Student: What surface of the target does this binder cover?

Tutor: The target is a DUF551 domain-containing protein, and the 77-residue minibinder covers a patch of aromatic and aliphatic side chains on its strands, along with neighbouring loops and helices. The structures, and whether each change strengthens, weakens or preserves binding, are computed rather than measured.

Student: Here is the target: MTETVTITKEEYESLLADKKRLDFIEKNWCEVIDGIPEIKITTHIIVGETQLRPALDQVINGYEKLNFHWEYSNWISVDDKLPEVETPVIAFCEGAYGEYYAIASREIADGEYFWVAINQNGPIYDLAINVTHWQPIPRLLIKE

And here is the starting binder: GKEKLPEFKVDLDKEKGEAKVKIKTENLEIEADMDLEDDEIKLKINPKSFDEETMEIVEAFLKLVKSIYEFEKKLYR

Folding the sequences together gives this model.
């Protein structure tokens, strides 16, 4: 015999939302270590919500957008392609004290090409930088 | 015309396998703390609002953070 239960649409939607929240936690914050499940709540998005359900909904929504539409390898080797001159980019650099990241542009002066680091005060011409990889700065982070 | 660039800083701690990415614009401050060994990203944002435009900017930042994360993870040993 199959038992059935009648609930309102509102109750059904509420239960479905809670199931989605628990499924997200199980999939993304739960792992098995030595045969024992462990809940690892390690992603913190400070979104101003004081209640668990709306805060989780914002995290889940953001996470789903990133997971479904995100290609994570945007790095371009300078050996494969160079950005346009005087175009600020995110650069991966190698220096005397190790690797670092900077906003930089490829410049030309006296017929010679070189890279220049850029901060909020403008280009920093007193530093030689060796860029190995770059990617465009996301346009939404640049104010026109 | 001259574009206003974000403040952009990446702090790497290769010994601990940690990285911190911070971007600050006129209307938004975002920091992502990454743990390369535990596959953790902690995100701290301070937006003026949580409307659709702000979330699109956060998404663009997270794509950049994830690209740095995956690049550093390939280099981390």
């Amino acid at each position: 015999m199959t038992e059935t239960v009648t609930i309102t649409k509102e109750e059904y939607e509420s239960l479905l939302a809670d199931k989605k929240r628990l499924d997200f936690i199980e999939k993304n914050w739960c792992e098995v270590i030595d045969g024992i499940p462990e809940i690892k709540i390690t992603t913190h998005i400070i979104v101003g919500e004081t209640q668990l359900r709306p805060a989780l909904d914002q995290v889940i929504n953001g996470y789903e957008k990133l997971n479904f539409h995100w290609e994570y390898s945007n790095w371009i080797s300078v050996d494969d392609k160079l950005p346009e001159v005087e175009t600020p980019v995110i650069a991966f650099c190698e220096g005397a004290y190790g690797e670092y990241y900077a906003i930089a542009s490829r410049e030309i002066a006296d017929g010679e090409y070189f890279w220049v680091a850029i901060n909020q005060n403008g280009p920093i011409y007193d530093l030689a930088i060796n860029v190995t990889h770059w990617q465009p700065i996301p346009r939404l982070l640049i104010k026109e | 015309g001259k574009e206003k660039l974000p403040e952009f800083k990446v702090d790497l701690d290769k010994e601990k396998g940690e990285a911190k990415v911070k971007i600050k614009t006129e209307n938004l401050e975002i920091e992502a703390d990454m743990d390369l060994e535990d596959d953790e990203i902690k995100l701290k944002i301070n937006p003026k609002s949580f409307d659709e435009e702000t979330m699109e900017i956060v998404e663009a930042f997270l794509k950049l953070v994830k690209s740095i994360y995956e690049f550093e993870k390939k280099l981390y040993r």

Each trial alters the parent, meaning the best design so far. Explain what p.Phe50His does to binding.

Tutor: It leaves predicted binding about the same. In a binder loop, Phe50 rests against target Val47, whereas the more polar histidine only grazes target Val47, Glu49 and Gln58. That packing seems dispensable, and the parent stays.

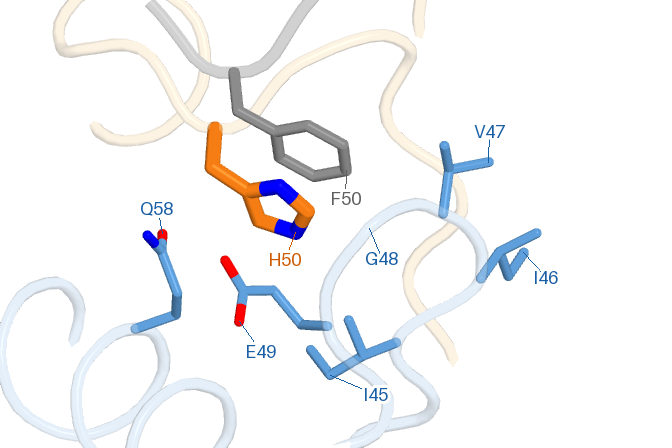
The p.Phe50His site near target Val47, Glu49 and Gln58, with the old side chain gray, the new one orange and target residues blue. In every panel, a dashed line is a polar contact in that particular model; some don't hold up in repeat predictions, and the text doesn't count them.

Student: Can you tell me how binding shifts, if at all, with p.Ile41Phe?

Tutor: It isn't predicted to shift. Ile41, on the binder's fourth strand, only brushes target Thr42 and Thr43, and the larger ring finds no lasting contact. Isoleucine stays.

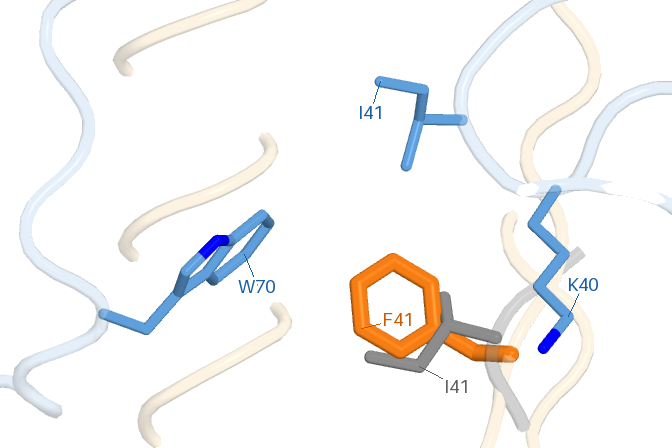
The p.Ile41Phe site with target Lys40, Ile41 and Trp70, the old binder laid onto the new pose.

Student: Should p.Glu72Leu go into affinity maturation?

Tutor: No; it is predicted to undermine binding. Glu72, on the binder's helix, lies against target Tyr101 and hydrogen-bonds to it. Leucine keeps the packing but cannot make the bond, and binder Phe71 also loses contact with that tyrosine. These losses plausibly explain the decline.

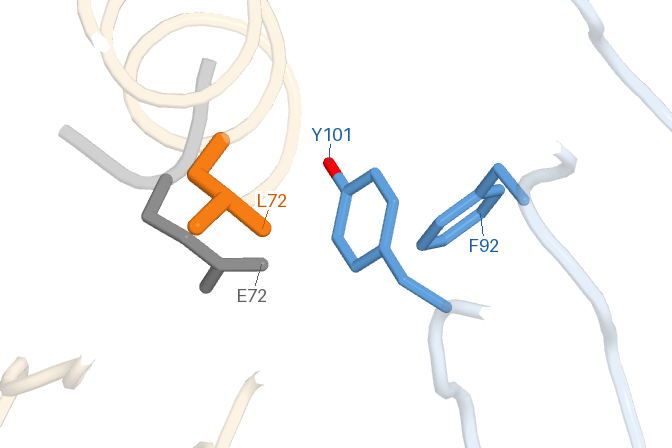
The p.Glu72Leu site with target Phe92 and Tyr101.

Student: Tell me plainly whether p.Ile41Ser helps or harms.

Tutor: Neither, really, in the prediction, so the parent stands. Small, polar serine makes no persistent target contact, just like phenylalanine, suggesting that this side chain contributes little in this pose.

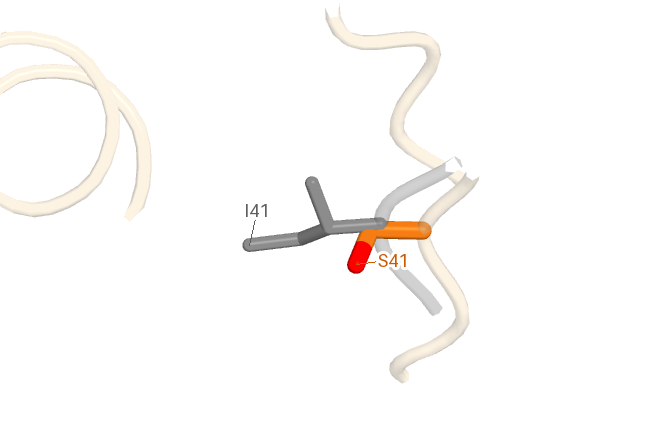
The p.Ile41Ser site, the old binder laid onto the new pose, with no target residue near enough to draw.

Student: True or false: p.Leu64Tyr makes a weaker binder.

Tutor: True, predicted binding weakens, so leucine stays. On the binder's helix, Leu64 meets target Ile90, a good hydrophobic match. Tyrosine may be too bulky or polar there, but the variant's placement is too uncertain to tell.

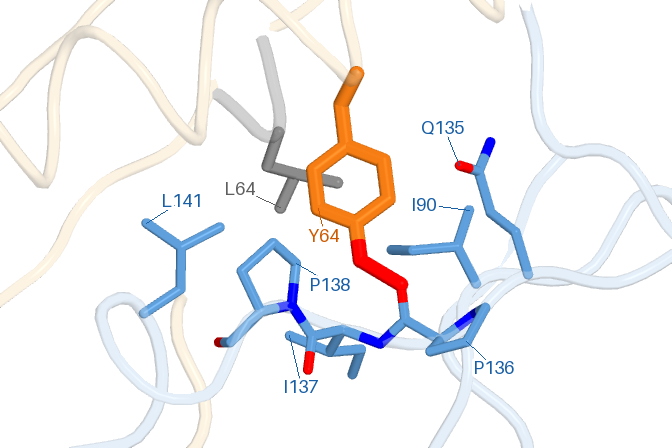
The p.Leu64Tyr site with target Ile90, Gln135, Pro138 and Leu141.

Student: Explain what p.Pro6Trp/p.Ser67Tyr does to binding.

Tutor: It greatly impairs predicted binding and is dropped. The binder's loop residue Pro6 nestles against target Ile103 and Leu141, while its helical Ser67 hydrogen-bonds with target Trp75 and Gln135. Large rings may not fit these sites, but no reliable pose emerges, and neither substitution can be blamed alone.

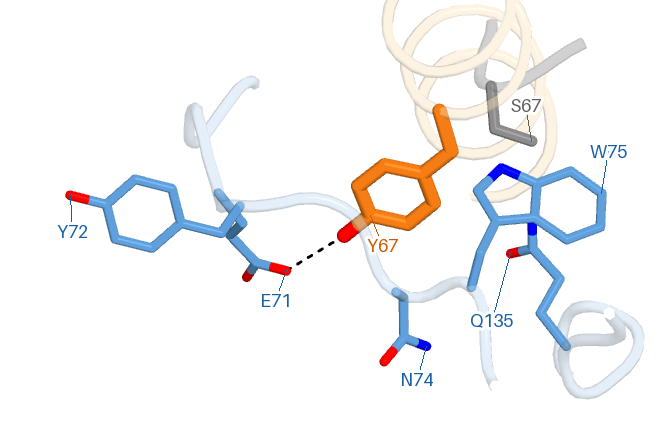
The p.Ser67Tyr site with target Tyr72, Trp75 and Gln135.

Student: How does binding shift, if at all, with p.Phe8Tyr/p.Leu64Ala?

Tutor: It is predicted to shift sharply downward, so the parent remains. Phe8, on the binder's first strand, contacts target Ile90, Tyr101, Ala102 and Ile103, and binder Leu64 shares that Ile90. Adding a hydroxyl while trimming the leucine could spoil this hydrophobic cluster, though the new contacts are uncertain and the two effects cannot be separated.

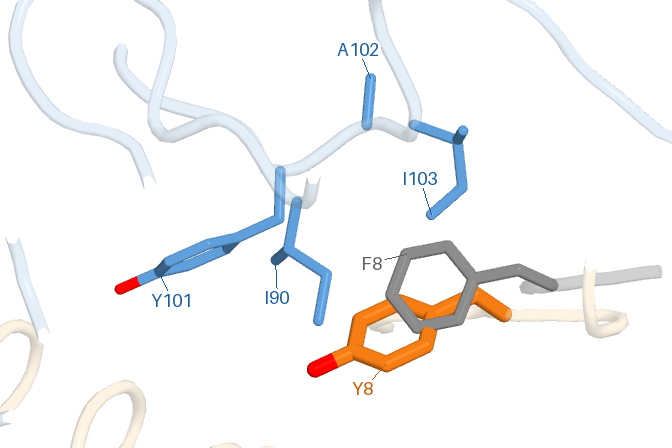
The p.Phe8Tyr site with target Ile90, Tyr101, Ala102 and Ile103.

Student: Should p.Leu5Asn/p.Ile68Trp go into affinity maturation?

Tutor: No; the pair is expected to undermine binding severely. The binder's loop residue Leu5 touches target Pro88 and Ile118, and its helical Ile68 touches target Tyr101. Asparagine may sacrifice nonpolar contact and tryptophan may crowd the interface, but without a trustworthy pose or separate trials, both ideas are conjecture.

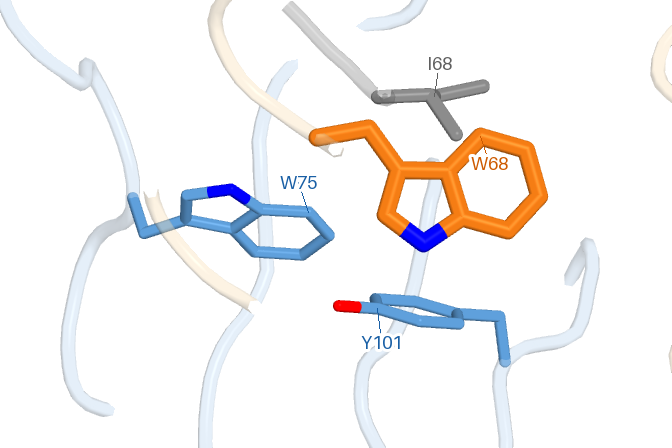
The p.Ile68Trp site with target Trp75 and Tyr101.

Student: Plainly, does p.Lys63Tyr help or harm?

Tutor: Neither, by prediction. Lys63 on the binder's helix leans on target Trp70; tyrosine instead touches and hydrogen-bonds to target Asn74. The salt bridge from binder Glu40 to target Lys40 also disappears. It looks like an even trade, and is not adopted.

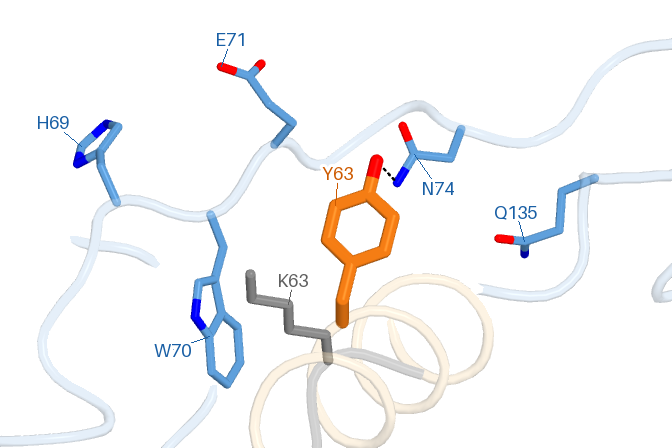
The p.Lys63Tyr site with target Trp70 and Asn74.

Student: True or false: p.Lys14Tyr makes a weaker binder.

Tutor: False; predicted binding barely shifts, and the parent stays. The binder's loop residue Lys14 forms a salt bridge with target Glu99, which tyrosine hardly reaches. Perhaps that charge pair is worth little because water competes for both partners.

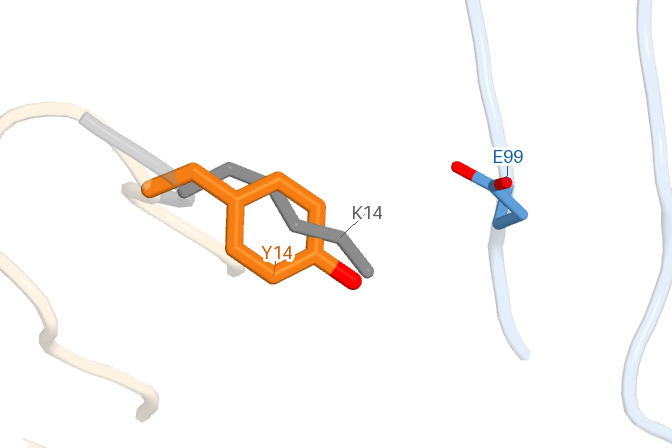
The p.Lys14Tyr site with target Glu99, the old binder laid onto the new pose.

Student: Explain what p.Lys66Asp/p.Leu75Met does to binding.

Tutor: It leaves modelled binding essentially unchanged and is not kept. On the binder's helix, Lys66 lies against target Trp70, while the shorter aspartate merely skims target Tyr72. Binder Met75 preserves leucine's nonpolar contact with target Phe92. The pair is tolerated, although one effect could mask another.

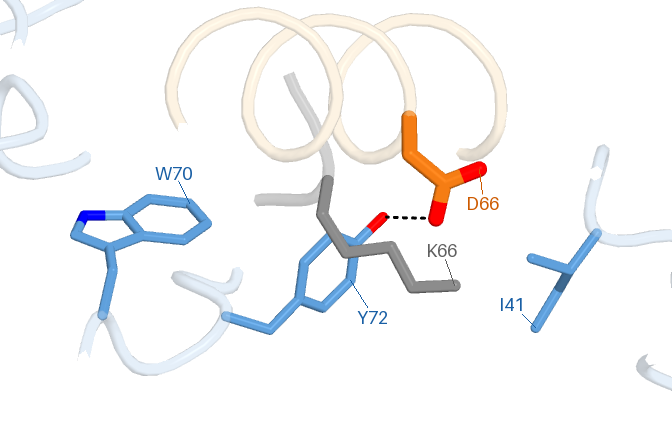
The p.Lys66Asp site with target Ile41, Trp70 and Tyr72.

Student: Could you tell me how binding shifts, if at all, with p.Lys66Leu?

Tutor: Predicted binding shifts upward, and this becomes the parent. Where lysine met target Trp70, leucine engages target Ile36 and Phe68 as well. A branched hydrocarbon probably exploits this hydrophobic patch in a way that neither charged residue can.

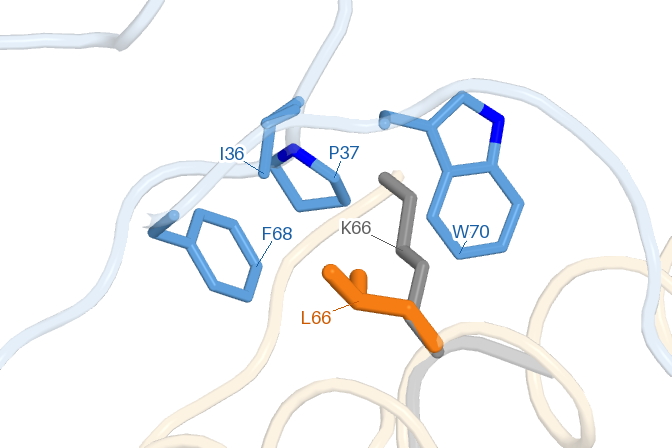
The p.Lys66Leu site with target Ile36, Pro37, Phe68 and Trp70, the old binder laid onto the new pose.

Student: Should p.Phe71Met go into affinity maturation?

Tutor: Yes; it boosts computed binding and joins Leu66 in the parent. At this helix position, methionine keeps the ring's contacts with target Trp75, Phe92 and His133 but gives up target Tyr101. Meanwhile, binder Leu12, Ser67 and Glu70 gain packing against target Glu99, Trp75 and Tyr72, respectively. A flexible side chain may let the surfaces settle together.

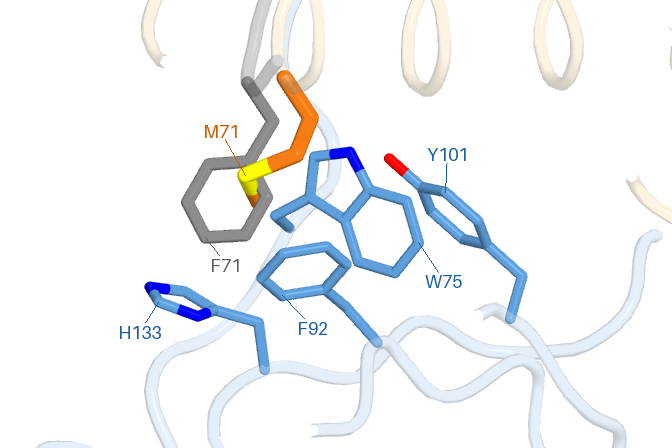
The p.Phe71Met site with target Trp75, Phe92, Tyr101 and His133.

Student: Tell me plainly whether p.Glu40Lys/p.Lys44Glu helps or harms.

Tutor: It helps predicted binding, and both substitutions enter the parent. Both lie on the binder's fourth strand. Position 40 stays marginal, brushing target Pro37 and Glu38 instead of target Lys40. Binder Lys44 scarcely reached target His44, but glutamate packs against it and forms a hydrogen bond.

The pose also shifts: binder Ile41, Leu43 and Ile45 gain backbone hydrogen bonds to target Glu38, Lys40 and Thr42, respectively. This strand pairing may explain the gain, though neither substitution earns the credit alone.

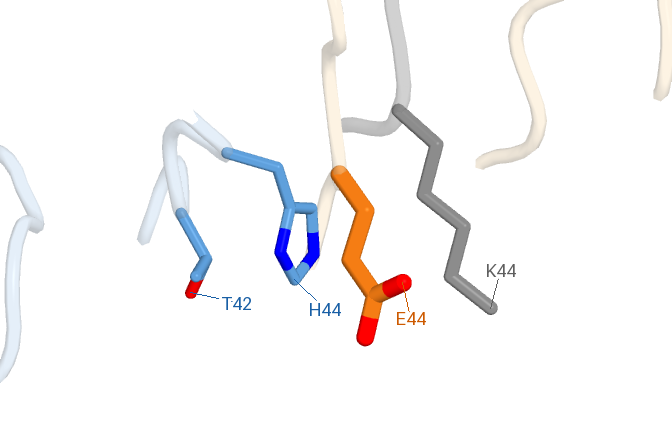
The p.Lys44Glu site with target Thr42 and His44.

Student: True or false: p.Glu59Gln makes a weaker binder.

Tutor: False; computed binding hardly moves. Glu59 on the binder's helix touches target Leu66, while glutamine meets target Asn67 and hydrogen-bonds to its backbone. The new bond brings no evident advantage, so glutamate stays.

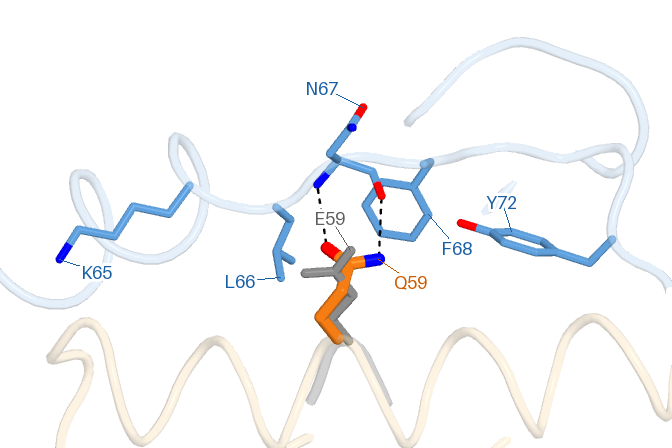
The p.Glu59Gln site with target Leu66, Asn67 and Phe68.

Student: Explain what p.Lys40Glu/p.Asn46Asp does to binding.

Tutor: It leaves predicted binding about level, so the parent stands. The restored binder Glu40 forms a salt bridge with target Lys40 but sits near the like charge of target Glu38. In the adjoining binder loop, aspartate loosens the contact Asn46 had with target His44. Gains and losses may cancel.

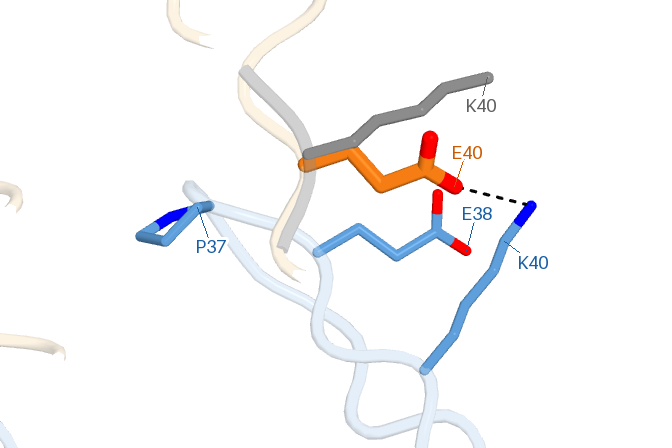
The p.Lys40Glu site with target Pro37, Glu38 and Lys40.

Student: Which design comes out best overall?

Tutor: The one carrying p.Glu40Lys/p.Lys44Glu/p.Lys66Leu/p.Phe71Met. It is predicted to bind far better than the starting design, with a confidently modelled interface.

Its sequence is: GKEKLPEFKVDLDKEKGEAKVKIKTENLEIEADMDLEDDKIKLEINPKSFDEETMEIVEAFLKLVLSIYEMEKKLYR

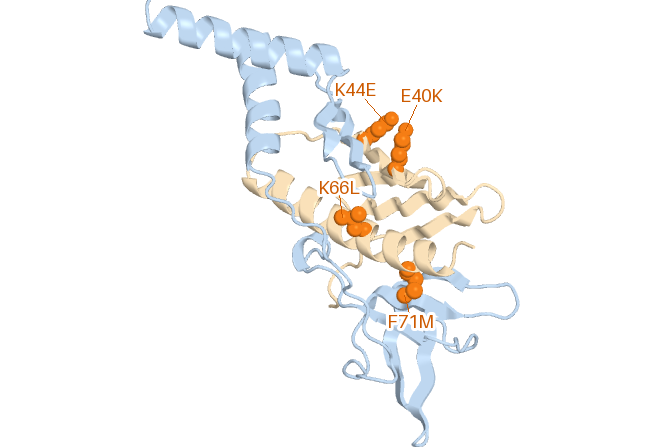
The whole final complex, with the target pale blue, the binder pale orange and side chains that differ from the start as orange spheres.

Student: So what does this target want from a binder?

Tutor: The predictions favor well-fitted hydrophobic side chains on the binder's helix: leucine at 66 against target Phe68 and Trp70, methionine at 71 against target Trp75, Phe92 and His133, and leucine at 64 against target Ile90. They also favor binder Glu72 for its hydrogen bond to target Tyr101, and a fourth strand that pairs with the target's backbone. That pairing appears with binder Lys40 and Glu44 together, the glutamate bonding to target His44, although the lysine may be dispensable.

They argue against tyrosine at binder position 64 and leucine at 72. It also seems prudent to keep the binder's nonpolar Leu5, Pro6, Phe8 and Ile68 and its small, hydrogen-bonding Ser67, avoiding extra bulk or polarity there, though that evidence comes from paired substitutions. Binder positions 14, 41, 50, 59 and 63 tolerate the replacements tried, with no predicted gain.